# Mutating a minibinder against a NifU family protein

A tyrosine flanked by two glycines marks the binding site on this target, a SUF system NifU family Fe-S cluster assembly protein from Lewinellaceae.

Target sequence: MDQEELNKLYDDSILQENRQPYHYGKMPDADLTLEAYNPICGDQFKLFLYTDEDSIKTAYFHGYGCAVSKASTSVLTRELEGCTIEEAKAKCRDFLNWLSEGEGAKVNAPNSWESFAAVRDFPGRLSCAQLAWETIAKEL

Starting 89-residue minibinder: MYELEFDLSEYGLTIDDLQDLIGELFGVLVQNEFYDEDDDDDDGLYVVFYEGIDKSTGRFMSLQVIYRGDRVRVKSRNAEDLERIKRRL

All structures and binding effects here are computed predictions, not experimental measurements. Each variant is made from, and compared with, the best design so far, called the template. Mutations are always in the binder, and target residues are marked as such.

## Val30 to Ile, Asn32 to Thr, Ile53 to Leu

Q: What do these three modest strand mutations do?

A: Together they are predicted to improve binding, and the variant becomes the template. Ile30 reaches target Tyr10, whereas valine has no steady partner. Thr32 settles against target Ala67 and Lys70, which asparagine only grazes, and Leu53 adds target Asp2 to its Gln3 contact. No single mutation can take the credit.

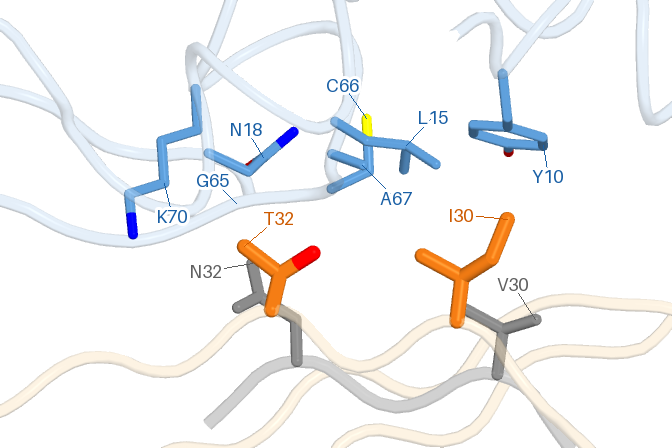
Asn32 to Thr and Val30 to Ile, with old side chains gray, new ones orange, and target residues including Tyr10, Ala67 and Lys70 blue. Here and below, any dashes link polar atoms that lie close in one sampled model; the text follows the consensus of the predictions, so the two can differ.

## Ile30 to Val, Leu53 to Val

Q: How does valine fare at both positions?

A: The variant comes out behind in the prediction. Val30 still meets target Tyr10, along with Leu15, while Val53 trades target Asp2 for Leu6. The cost may be indirect, since binder Tyr35 and Gln64 lose hydrogen bonds to target His62 and Cys41.

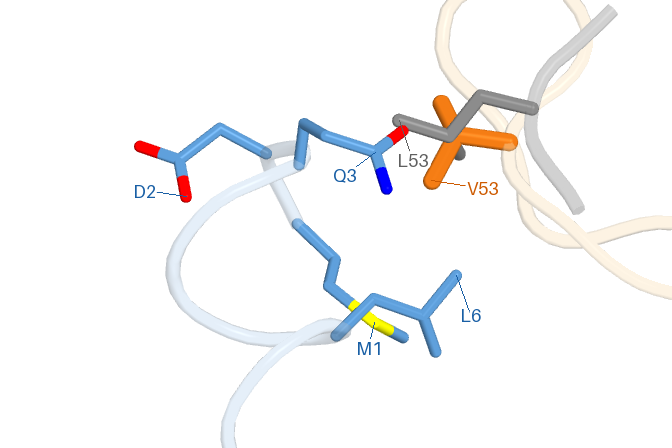
Leu53 to Val beside target Asp2, Gln3 and Leu6.

## Phe34 to Tyr

Q: What does a hydroxyl on this strand 2 ring change?

A: It is expected to help, and Tyr34 joins the template. The ring still lies against target Tyr24, Gly63, Tyr64, Gly65 and Lys70, though it leaves Phe45. A new hydrogen bond to the backbone of target Gly65 probably explains the gain, as glycine leaves its backbone easy to approach.

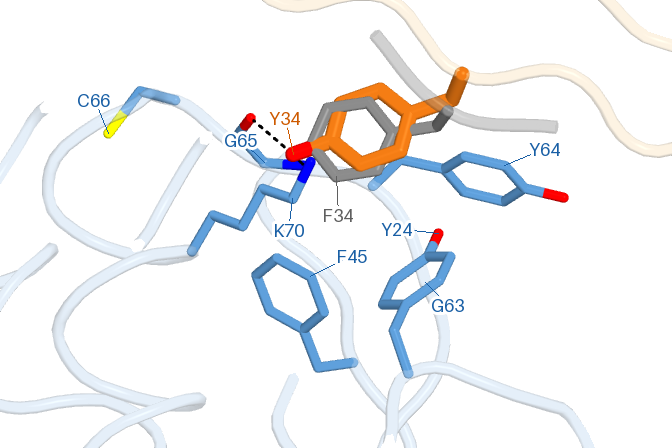
Phe34 to Tyr among target Tyr24, Tyr64, Gly65 and Lys70.

## Tyr34 to Trp, Glu51 to Ser, Phe60 to Ile

Q: What happens when one strand residue grows and two shrink?

A: Predicted binding is severely impaired, and the binder cannot be placed reliably. In the template, Glu51 and Phe60 both engage target Tyr10 and Arg125. Smaller replacements may fall short, and tryptophan may crowd its site, but these effects cannot be separated.

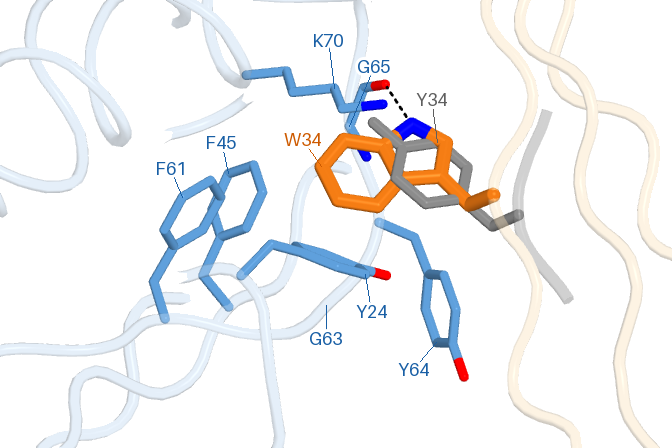
Tyr34 to Trp with target Tyr24, Phe45 and Tyr64.

## Thr32 to Arg

Q: How does a long, positive side chain do on strand 2?

A: It comes out far behind in the prediction, with no dependable binding geometry. Thr32 now only skims target Asn18, Ala67, Lys70 and their neighbours. Arginine may be too bulky there, or repelled by the lysine.

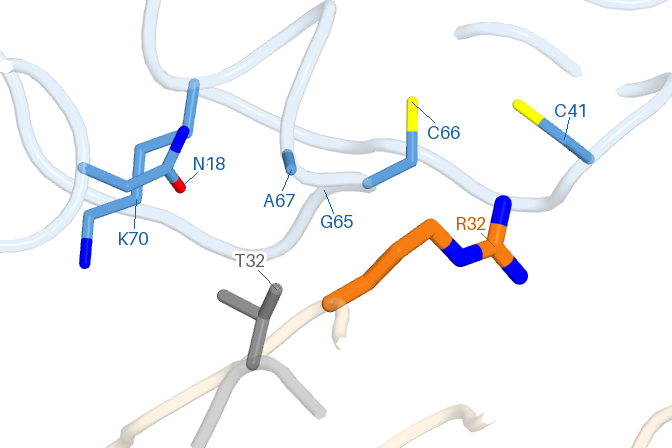
Thr32 to Arg near target Asn18, Ala67 and Lys70.

## Asp39 to Tyr

Q: Does an aromatic ring in this loop matter?

A: Predicted binding is essentially unchanged, so the template stays. Aspartate has no lasting target contact and tyrosine merely brushes target Tyr64, suggesting a peripheral position.

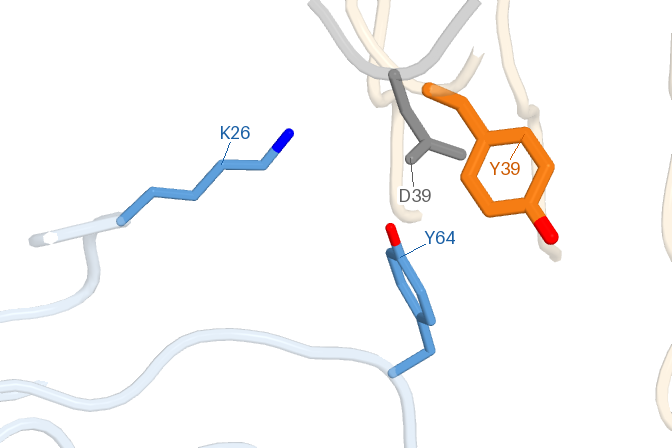
Asp39 to Tyr with target Lys26 and Tyr64.

## Glu51 to Gln

Q: What follows when this strand 3 acid becomes an amide?

A: The mutation is expected to hurt greatly. Glutamine keeps the contact with target Cys66 and the hydrogen bond to the Ala67 backbone, but loses the salt bridge to target Arg125 and both hydrogen bonding and packing with Tyr10. Since size hardly changes, the charged carboxylate appears to be what matters.

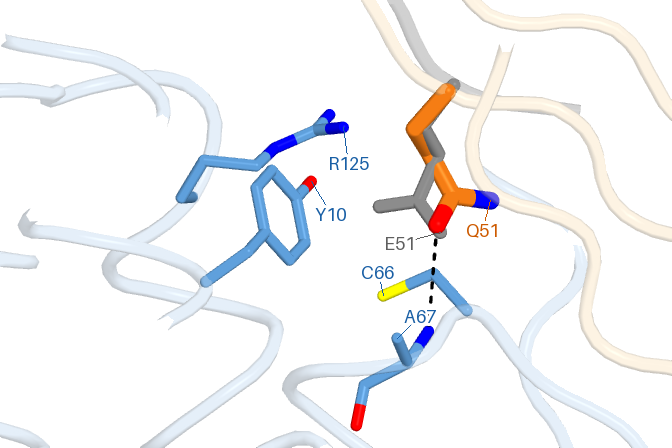
Glu51 to Gln among target Tyr10, Cys66, Ala67 and Arg125.

## Leu29 to Val, Tyr34 to Phe, Leu53 to Ile

Q: What comes of a shorter loop residue plus two reversions?

A: This variant falls far behind in the prediction. Val29 cannot reach target Leu6, and Phe34 lacks the hydrogen bond to target Gly65, while Ile53 still touches the target's N-terminal region. Both losses plausibly contribute.

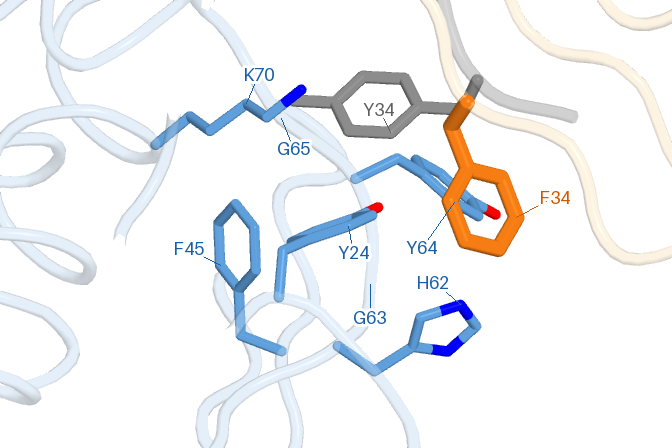
Tyr34 to Phe beside target His62, Tyr64 and Gly65.

## Phe49 to Tyr, Glu51 to Gly, Arg77 to Ile

Q: How do two strand 3 mutations combine with one in a loop?

A: They are predicted to impair binding sharply, leaving the binder's placement uncertain. In the template, Phe49 covers target Tyr64 through Cys66, and Arg77 rests on target Ile40. Losing the Glu51 carboxylate may be enough to explain the result, so the other mutations cannot be judged.

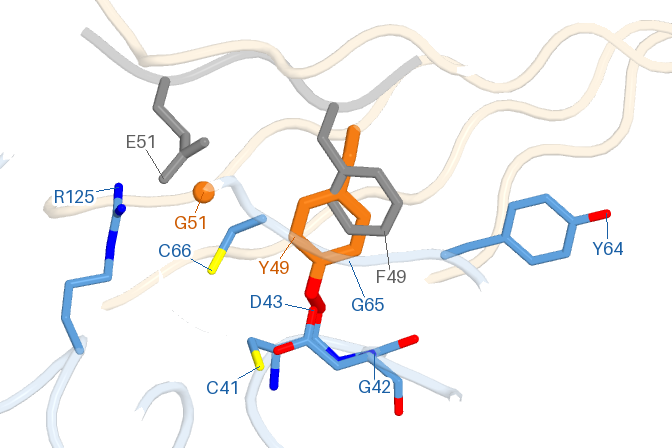
Phe49 to Tyr and Glu51 to Gly near target Tyr64, Cys66 and Arg125.

## Ile30 to Phe, Phe49 to Met

Q: What if strand 2 gains a ring and strand 3 gives one up?

A: The prediction puts this variant far behind. Phe30 trades target Tyr10 for Ala67, and Met49 keeps target Gly65 but loses Tyr64 and Cys66. Binder Tyr34 also loses its hydrogen bond, suggesting that the disturbance spreads across the sheet.

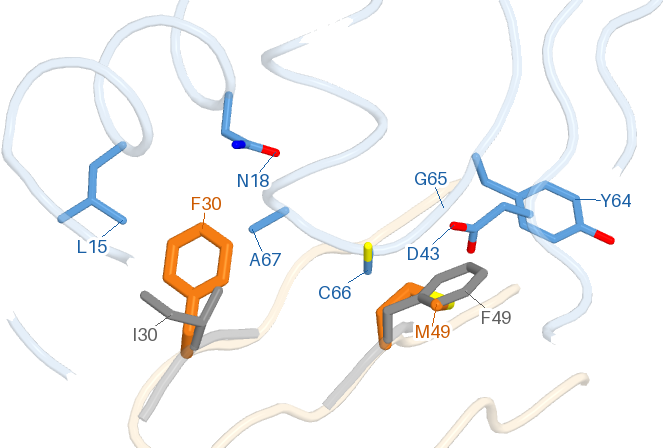
Phe49 to Met and Ile30 to Phe with target Leu15, Tyr64, Gly65 and Ala67.

## Asp39 to Asn, Phe60 to Gln

Q: What do amides do in the loop and on strand 4?

A: The pair is expected to hurt. Gln60 retains target Met1 but gives up the ring's contacts with target Leu6, Tyr10 and Arg125. That is the likelier cause, since Asn39 only grazes target Lys26.

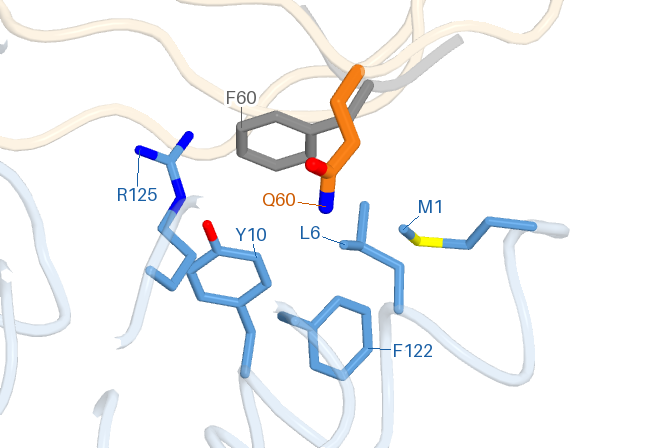
Phe60 to Gln among target Met1, Leu6, Tyr10 and Arg125.

## Leu29 to Lys

Q: How does a charge suit this loop position?

A: Lysine is predicted to impair binding heavily. The hydrophobic contact with target Leu6 disappears, as it does with valine, and binder Glu51 loses its hydrogen bond to target Ala67. A new one from binder Ser62 to target Arg125 apparently cannot compensate.

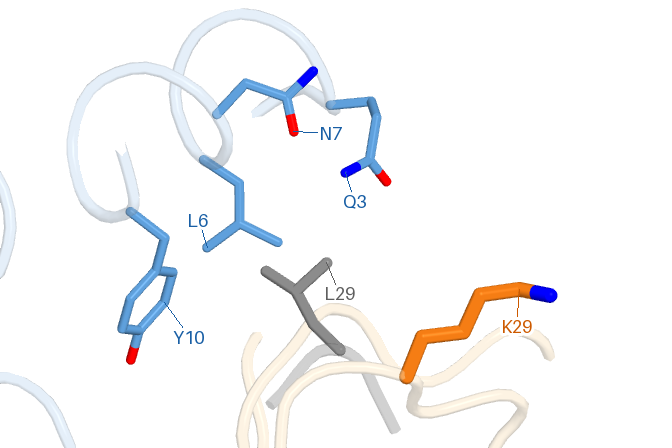
Leu29 to Lys beside target Gln3, Leu6 and Tyr10.

## Tyr34 to Ile

Q: What happens when a branched side chain replaces this ring?

A: It lands far behind in the prediction. Isoleucine reaches only target Gly63 and Tyr64, losing Tyr24, Lys70 and the Gly65 hydrogen bond. Binder Thr32 gains hydrogen bonds to target Asn18 and Ala67, seemingly a poor exchange.

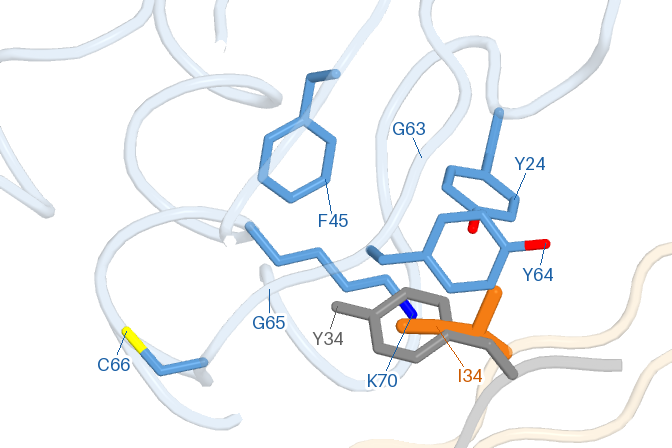
Tyr34 to Ile with target Tyr24, Tyr64, Gly65 and Lys70.

## Leu29 to Gln, Leu53 to Lys

Q: How do polar replacements for two leucines fare?

A: They are expected to hurt badly, and no trustworthy complex emerges. In the template, Leu29 meets target Leu6 and Leu53 meets target Met1 and Asp2. Polar side chains probably cover this end of the target less well.

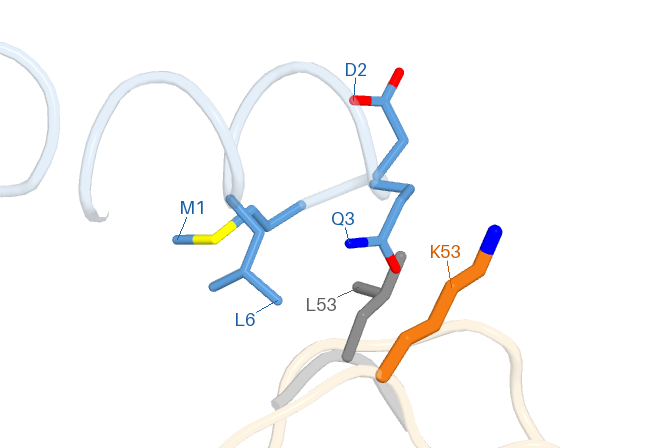
Leu53 to Lys near target Met1, Asp2 and Leu6.

## Arg59 to Asp, Ser62 to Ala

Q: What do a charge reversal and a smaller residue do on strand 4?

A: The variant comes out ahead in the prediction and becomes the template. The contacts do not explain why: position 59 has no steady target partner before or after, and position 62 only brushes target Arg125 either way.

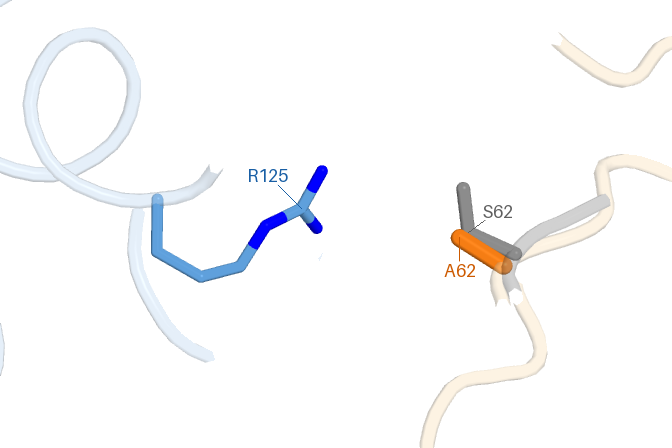
Ser62 to Ala beside target Arg125.

## Arg73 to Ile

Q: What does a hydrophobic residue on strand 5 change?

A: The prediction is about level, and the mutation is not kept. Neither side chain makes lasting contact with the target.

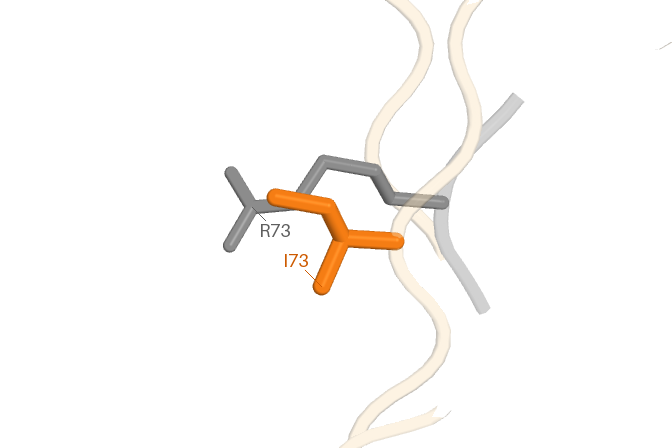
Arg73 to Ile, with no target residue close enough to draw.

## The resulting design

The best design carries Val30 to Ile, Asn32 to Thr, Phe34 to Tyr, Ile53 to Leu, Arg59 to Asp and Ser62 to Ala. It comes out far ahead of the start in the prediction, with a confidently modelled interface.

Final sequence: MYELEFDLSEYGLTIDDLQDLIGELFGVLIQTEYYDEDDDDDDGLYVVFYEGLDKSTGDFMALQVIYRGDRVRVKSRNAEDLERIKRRL

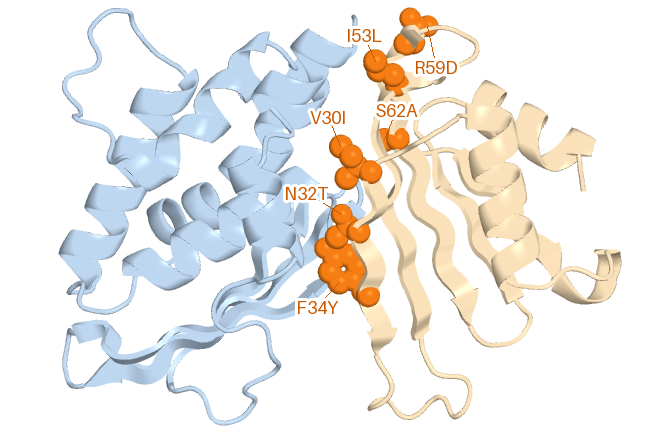
The final complex, with the target pale blue, the binder pale orange, and side chains that differ from the start as orange spheres.

## What this target wants

The predictions favor tyrosine at binder position 34, hydrogen bonded to the backbone of target Gly65, and glutamate at 51, engaging target Tyr10 and Arg125. Single mutations support both, along with Leu29 against target Leu6.

Less directly, combined mutations favor aromatic Phe49 over target Tyr64 through Cys66, Phe60 and Ile30 against target Tyr10, and Leu53 at the target's N-terminus. Binder positions 39 and 73 appear tolerant.

The predictions argue against arginine in place of the compact Thr32, neutralizing Glu51, replacing Tyr34, or putting polar side chains where the binder covers target Leu6.